# Tuning an antibody Fv against an XRE family regulator

The binder covers a surface of helices and adjoining loops on an XRE family transcriptional regulator from Saccharospirillaceae, where a pair of phenylalanines lies near polar and acidic side chains.

Target sequence: MQHQVQKLAIIIDENALEMIDFANCLGISERKAQAICSGEKPLSATLARQIEQTFFKPYRWLDIEESDTSEGPSNDLFG

Starting Fv: VH: QVQLVQSGAEVKKPGASVKVSCKASGYTFTWYFLNWVRQAPGQGLEWMGLIEPLYGKTNYAQKLQGRVTMTTDTSTSTAYMELRSLRSDDTAVYYCARIAGLKLFDYWGQGTLVTVSS VL: DIQMTQSPSSLSASVGDRVTITCKASQNIIIFLGWYQQKPGKAPKRLIYSASKLASGVPSRFSGSGSGTEFTLTISNLQPEDFATYYCQQNKNYRATFGQGTKLEIK

The two are predicted to dock like this:
Amino acid sequence: MQHQVQKLAIIIDENALEMIDFANCLGISERKAQAICSGEKPLSATLARQIEQTFFKPYRWLDIEESDTSEGPSNDLFG
Amino acid sequence: QVQLVQSGAEVKKPGASVKVSCKASGYTFTWYFLNWVRQAPGQGLEWMGLIEPLYGKTNYAQKLQGRVTMTTDTSTSTAYMELRSLRSDDTAVYYCARIAGLKLFDYWGQGTLVTVSS
Amino acid sequence: DIQMTQSPSSLSASVGDRVTITCKASQNIIIFLGWYQQKPGKAPKRLIYSASKLASGVPSRFSGSGSGTEFTLTISNLQPEDFATYYCQQNKNYRATFGQGTKLEIK
Repeated sequence: MQHQVQKLAIIIDENALEMIDFANCLGISERKAQAICSGEKPLSATLARQIEQTFFKPYRWLDIEESDTSEGPSNDLFG
Repeated sequence: QVQLVQSGAEVKKPGASVKVSCKASGYTFTWYFLNWVRQAPGQGLEWMGLIEPLYGKTNYAQKLQGRVTMTTDTSTSTAYMELRSLRSDDTAVYYCARIAGLKLFDYWGQGTLVTVSS
Repeated sequence: DIQMTQSPSSLSASVGDRVTITCKASQNIIIFLGWYQQKPGKAPKRLIYSASKLASGVPSRFSGSGSGTEFTLTISNLQPEDFATYYCQQNKNYRATFGQGTKLEIK
């Protein structure tokens, strides 16, 4: 689920979120938020749908694998 | 550079319909919802509805339900708002706006004046 | 729908003053709250997002605070360009609502 980790990073970056804010918006612990954003723990389907709804992404946007964009990837986005 | 460019001003008679366009550029069109907001002269901002462009899902303001239709054309990255059975109190500037989660309406179109007069 | 009750509806102040505008949500909106400035004939301009985050290019004399149901916009050291109408807006769900606006006038 590496594309989900990349898309979670996009949500965090575009919303200027700290992990505690991301966690509070979802009603989960900061530790769980860190684990799913790093890929340490898998993202459940239920939580994926909640994230999409919370941050105004389309249904199953986290599951859709995208091809490259004309803007190219940002190296800073993923460390 | 995210841009939302709207169609030009319109003058309509009561009972007619109007369709305002909002062409998006500078971002992945299907990743973000678009909202429509209007403002009658001297009045506050009134949310009209939103559309999710990947599947075309919409939510409309209750008072406009049945008179408004929002659509998108993903091949041209363009959103449309159609308001039917126009009345004089529909005279307003109509805006499209992108929503980015907690950043809310981060980009706005320039506005489209719709004048409804007999 | 989530109602946004904004107060005051209008207010008069002098250059250099500090003013506070409040919004109350009828339901918990966490931090899904923004503040917008609008001048006559112009589209609204976002000042604050995520309740307290300053939008790019907005002077630091603007600040937002609050979470849950009560939110404030504070403008310190008012400047002539700050006399405008201000709106709060929630988007916790897929049905945005705006406060009715606060017209800030020069005294």

Every structure and outcome here is a computed prediction, with no binding measured. Numbering is sequential along each chain. Binder residues are marked VH or VL, and unmarked residues belong to the target. Each candidate is made from the template, the best design so far.

1. The first candidate combines VH T30K and VH G101N. The threonine grazes P58, and the glycine lies just against N15, F55 and F56. This variant is predicted to engage the target less strongly than the template, which stands. The lysine forms a salt bridge with E71, but the asparagine makes only faint contact, and VH W31 loses its packing against I10 and its hydrogen bonds to K57 and E66. Those losses may outweigh the bridge.

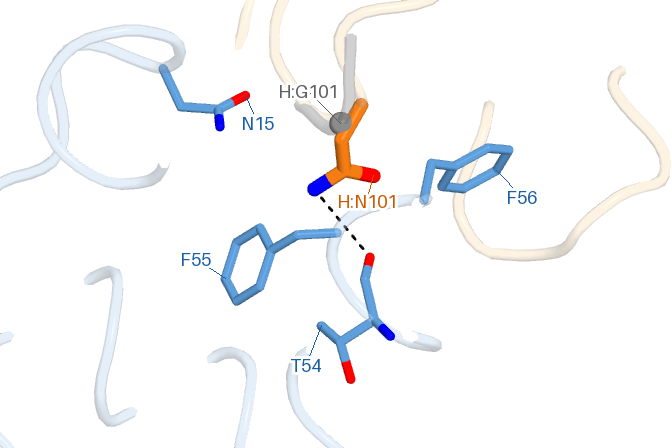
VH G101N near N15, F55 and F56, with the old residue gray, the new one orange and the target's residues blue. The close-ups each come from a single predicted structure, whose polar contacts are dashed; only those that persist from model to model count as bonds in the text.

2. VH K103S replaces a lysine that rests against E14 and N15 and hydrogen-bonds to the E14 backbone. The prediction classes it as affinity-enhancing, and it enters the template. Serine keeps that bond and adds one from its own backbone to N15, while VL Y94 gains one to the Q53 backbone. A smaller residue probably lets CDR-H3 settle more closely.

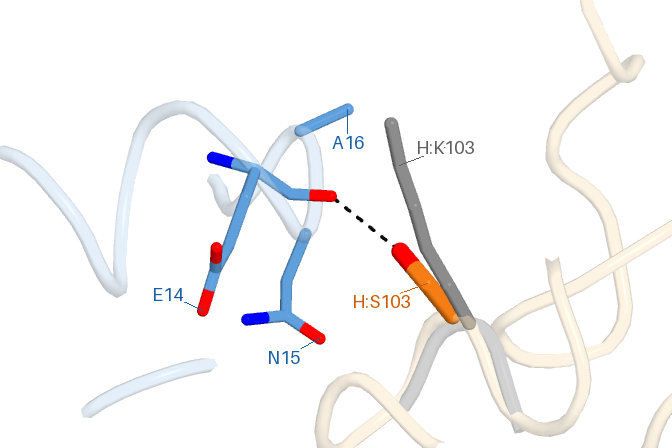
VH K103S beside E14, N15 and A16.

3. VH G101N is paired with VH S103G. The glycine being replaced makes only glancing contacts, whereas the serine bonds to E14 and N15. Think of the pair as a predicted upgrade to binding; both changes carry forward. VH N101 takes over the two hydrogen bonds, VL F32 reaches F56, and VL S50 bonds to the N15 backbone. The same asparagine made neither bond in candidate 1, so it may need the room that a nearby glycine leaves.

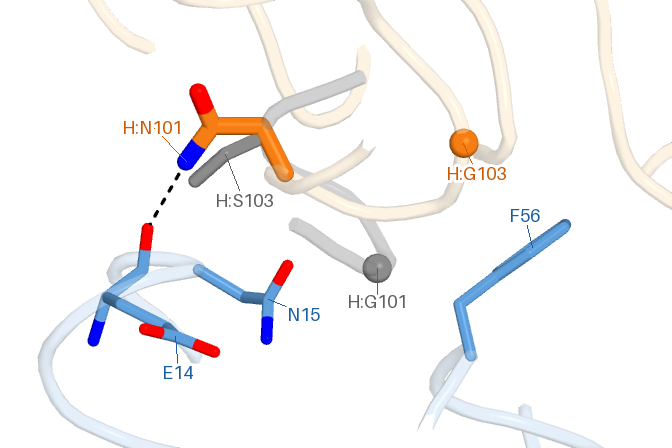
VH G101N and VH S103G with E14, N15 and F56, the old binder laid onto the new pose.

4. VH G26S alters a CDR-H1 glycine with no lasting target contact. The variant is expected to bind about as strongly as the template and is not kept. VH W31 gains a hydrogen bond to E66, but the serine stays off the interface, which probably explains the indifference.

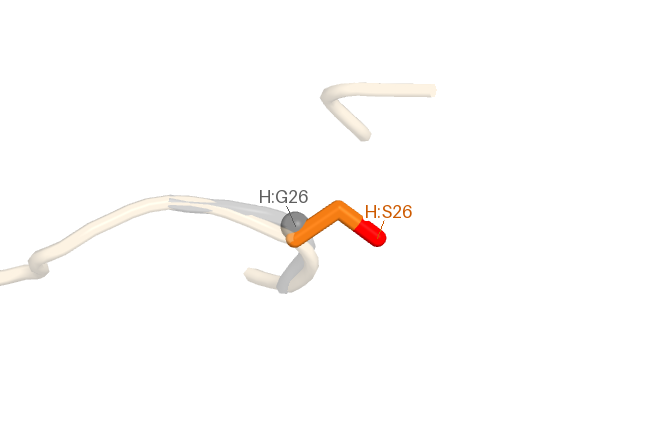
VH G26S, old binder overlaid on the new pose, with no target residue close enough to draw.

5. VH I99V accompanies VH L102P. The isoleucine lies against F56, while the leucine contacts N15 and F55 and bonds to N15 through its backbone. The computed classification is strongly affinity-reducing, so the template stands. Valine still meets F56 and proline F55, but both the proline and VL S50 lack the earlier bonds to N15. Proline, which has no amide hydrogen and restricts the backbone, is the likelier cause, though neither change is tested alone.

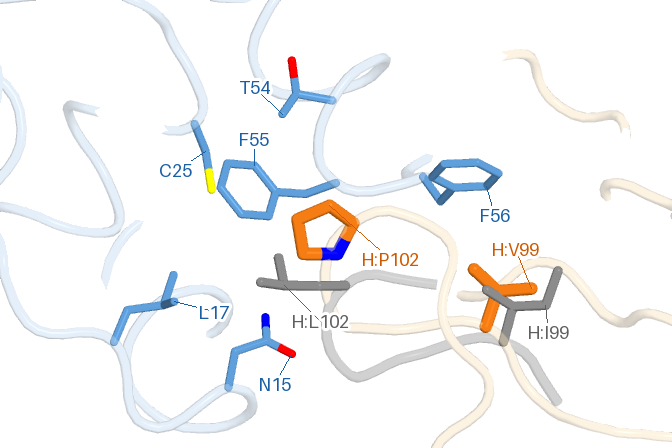
VH I99V and VH L102P among N15, F55 and F56.

6. VL F32I replaces a CDR-L1 ring that touches C25, T54 and F56. It amounts to a large downgrade in predicted binding and is dropped. Isoleucine holds none of these contacts, and VH L102 trades packing on N15 for C25. The shorter, branched side chain apparently cannot span this patch as a flat ring does.

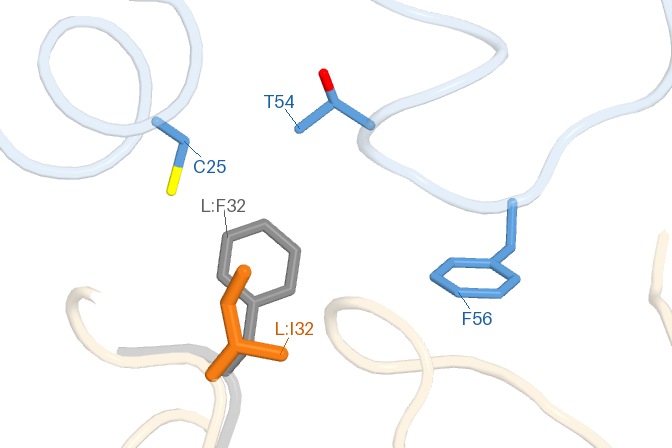
VL F32I with C25, T54 and F56.

7. VL I30D and VL K53D replace residues resting on C25 and A16, respectively. The modelled variant engages the target far less strongly than the template and is discarded. Neither aspartate finds a stable partner, and the pose shifts, leaving VH D106 near the like charge of E14. Added negative charge plausibly suits this acidic surface poorly, compounding the lost packing.

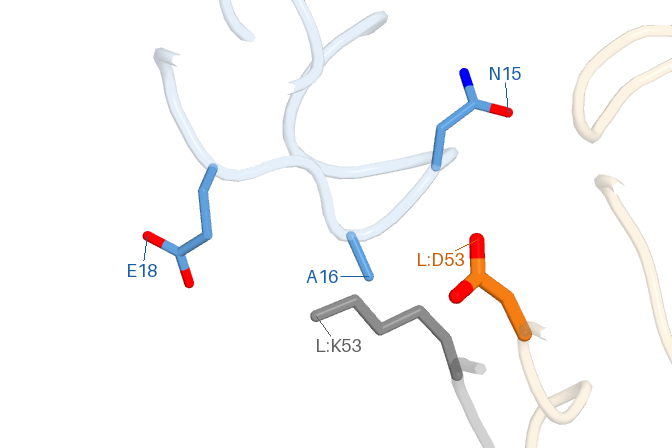
VL K53D near N15, A16 and E18.

8. VH Y27F removes the hydroxyl from a CDR-H1 tyrosine that has no regular target partner. The prediction is affinity-neutral, and the template keeps tyrosine. Phenylalanine likewise makes no persistent contact, so the hydroxyl seems dispensable. VH W31 again gains a bond to E66 without evident benefit.

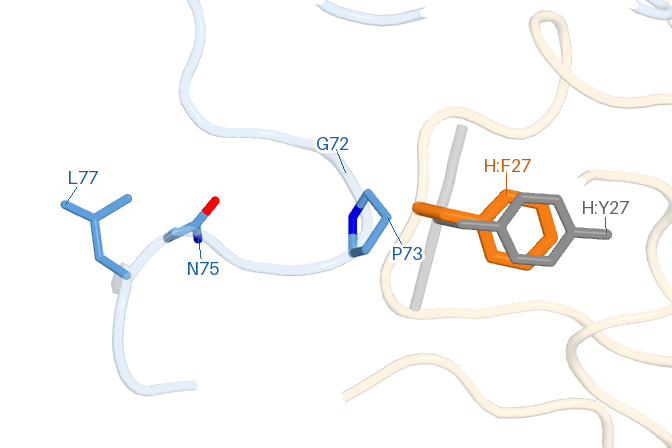
VH Y27F with G72, P73, N75 and L77.

9. VH T30K comes with VH A100K. The threonine brushes P58, and the alanine brushes N15. Think of these as an upgrade to computed binding; both join the template. In a shifted pose, VH K100 lies against E14, which VH Y32 releases. VH W31 exchanges I10 for I64 and D68, and VL I30 reaches N24. Positive charge probably complements the acidic target. VH K30 still only skims P58, but the two contributions cannot be separated.

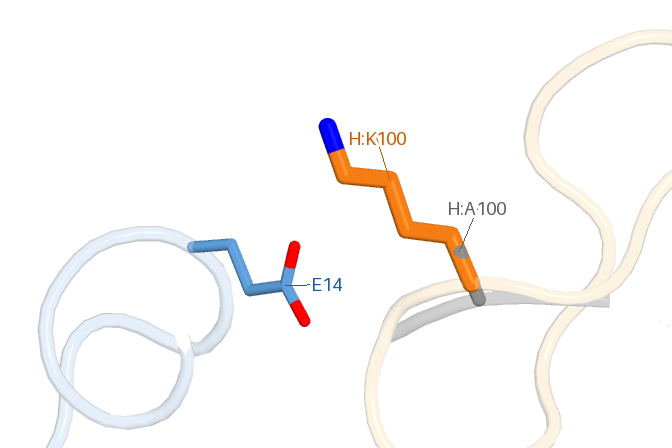
VH A100K beside E14, with the old binder superposed on the new pose.

10. VL F32V substitutes valine for the ring spanning C25, T54 and F56. The variant is predicted to bind far less strongly than the template and is rejected. Valine makes no sustained contact, the pose moves, and VH L102 stops packing against N15. Together with candidate 6, this suggests that hydrophobicity is insufficient here without the ring's reach.

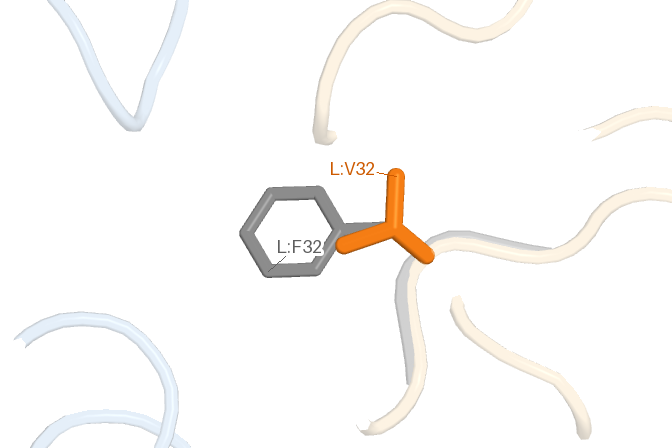
VL F32V, old binder overlaid on the new pose, with no target residue within drawing distance.

11. VH L102W is combined with VL I31R. The leucine sits against N15 and F55, and the isoleucine against D21 and C25. The pair is classed as affinity-reducing in the prediction and is left behind. Tryptophan bonds to N15 and spreads over L17, D21 and C25 but gives up F55, while arginine hardly reaches D21. As the pose shifts, VL Y49 and VL S50 lose N15. The bulky indole may be crowding VL away from the target.

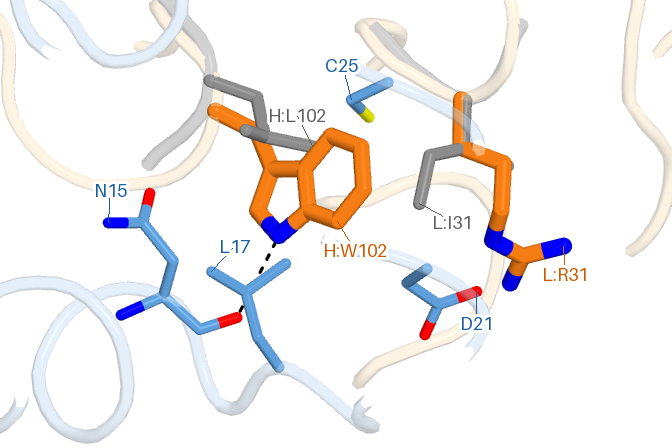
VH L102W and VL I31R with N15, L17, D21 and C25, the old binder laid onto the new pose.

12. VH F33I replaces a CDR-H1 ring lying against F56 and K57. Regard it as neutral for predicted binding; the template is unchanged. Isoleucine retains F56 but loses K57, suggesting that the contact with F56 is the useful one and needs no aromatic ring.

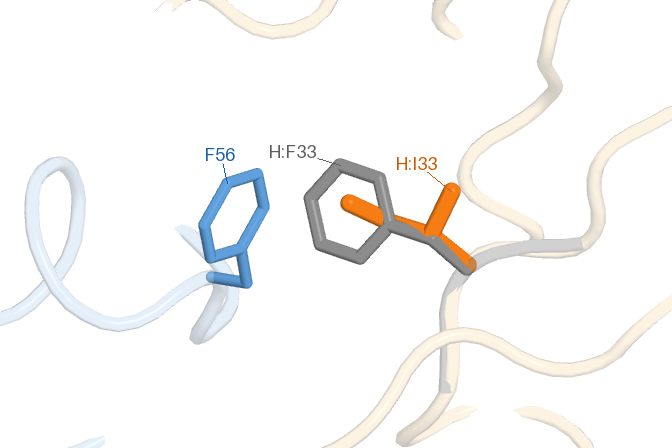
VH F33I beside F56, with the old binder superposed on the new pose.

13. VH N101Y and VL S50A replace residues that hydrogen-bond to the backbones of E14 and N15, respectively. The variant is expected to engage the target less strongly than the template, which is retained. Tyrosine merely leans on E14, and alanine loses touch. Removing two short polar side chains probably costs more than a new bond from VL K53 to the A16 backbone returns.

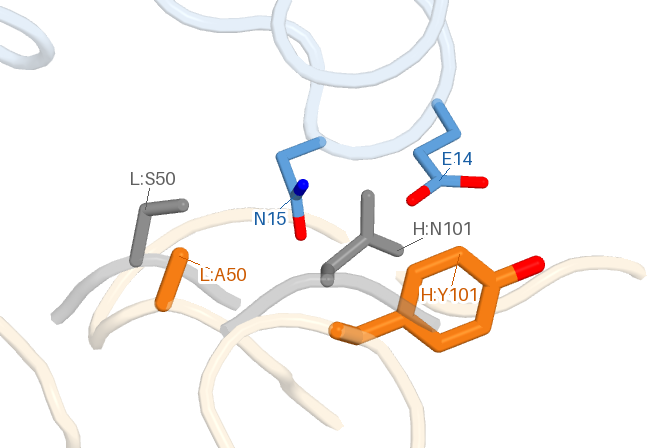
VH N101Y and VL S50A next to E14 and N15.

14. VH Y55R is paired with VH G103L. The CDR-H2 tyrosine packs against Y59 and bonds to its backbone, while the glycine grazes F56. The computed classification is strongly affinity-reducing, and neither change is kept. Arginine finds no steady partner, the pose shifts, VH N101 moves its bond from the backbone of E14 to the side chain, and VL F32 loses F56. The missing tyrosine, the added bulk in CDR-H3, or both could be responsible.

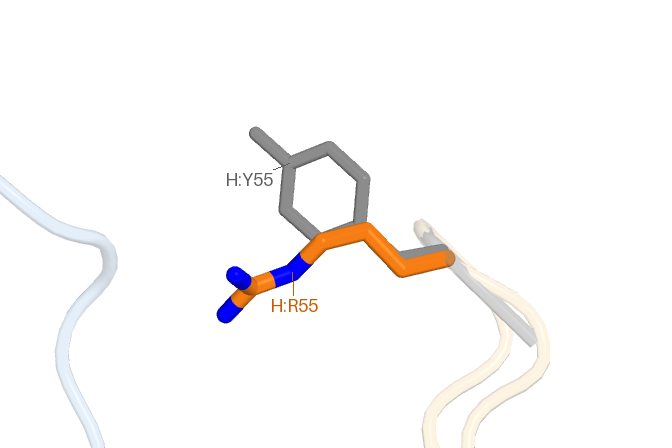
VH Y55R, old binder overlaid on the new pose, with no target residue near enough to show.

15. VH T58N accompanies VL Y49E. The threonine makes no regular contact, whereas the framework tyrosine covers N15 and A16. Think of the pair as a downgrade to modelled binding; the template stays. Neither new residue holds the target, and the pose moves. The likelier cause is exchanging a packing ring for a negative charge near acidic residues, although that change is not isolated.

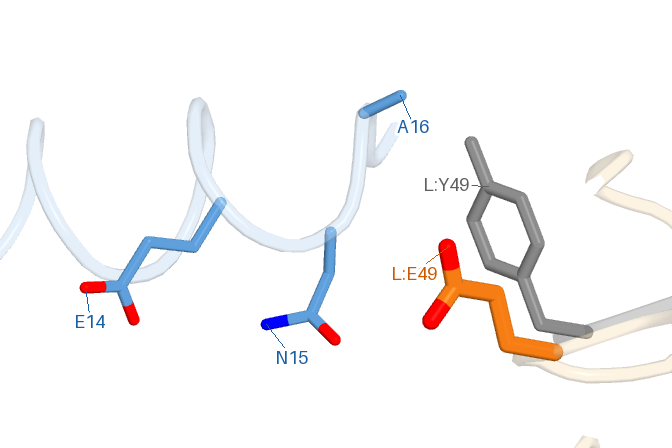
VL Y49E near E14, N15 and A16.

16. VL I31K comes with VL Y94I. The isoleucine contacts D21 and C25, while the CDR-L3 tyrosine rests on Q53 and F56 and bonds to the Q53 backbone. The variant is predicted to engage the target far less strongly than the template and is set aside. Lysine forms a salt bridge with D21, but VL I94 keeps only F56. In the altered pose, VL I30 loses C25, and VL F32 and VL N91 lose F56. One ion pair apparently cannot replace this shared packing.

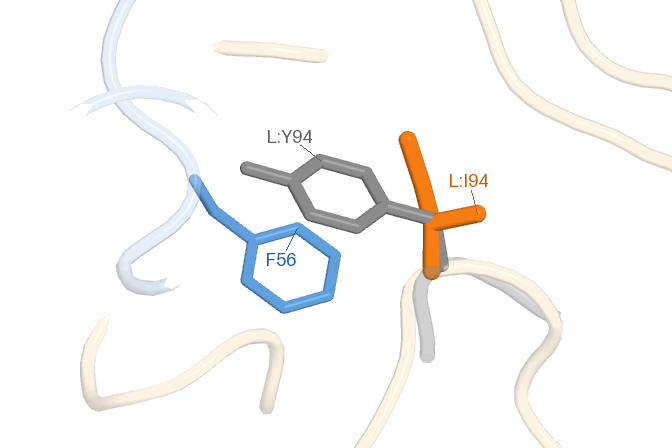
VL Y94I beside F56, with the old binder laid onto the new pose.

The best design is candidate 9, which differs from the start by VH T30K, VH A100K, VH G101N and VH K103G. Its predicted binding is far better than that of the starting Fv, and its interface is modelled with confidence.

Final Fv: VH: QVQLVQSGAEVKKPGASVKVSCKASGYTFKWYFLNWVRQAPGQGLEWMGLIEPLYGKTNYAQKLQGRVTMTTDTSTSTAYMELRSLRSDDTAVYYCARIKNLGLFDYWGQGTLVTVSS VL: DIQMTQSPSSLSASVGDRVTITCKASQNIIIFLGWYQQKPGKAPKRLIYSASKLASGVPSRFSGSGSGTEFTLTISNLQPEDFATYYCQQNKNYRATFGQGTKLEIK

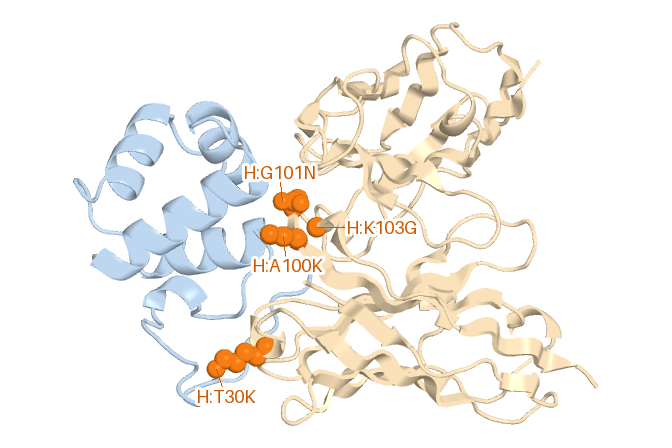
The whole final complex, with the target pale blue, the binder pale orange and side chains that differ from the start as orange spheres.

The predictions favor a binder that surrounds F56 and its neighbors with close packing. The clearest requirement is a broad ring at VL F32. VH I99, VL N91 and VL Y94 share this patch with VH F33, where isoleucine also serves. Hydrophobic VL I30 and VL I31 cover C25, while aromatic VH W31, VH Y55 and VL Y49 extend the interface, although their individual worth is untested.

Around E14 and N15, the predictions favor hydrogen bonds from short polar side chains at VH N101 and VL S50 and from the backbone of VH L102, together with a small residue at VH 103 and a positive charge at VH 100. They argue against shorter aliphatic residues at VL 32. On the evidence of paired changes, they also discourage proline or extra bulk at VH 101 to 103, acidic residues on the VL face, and giving up established packing for a salt bridge.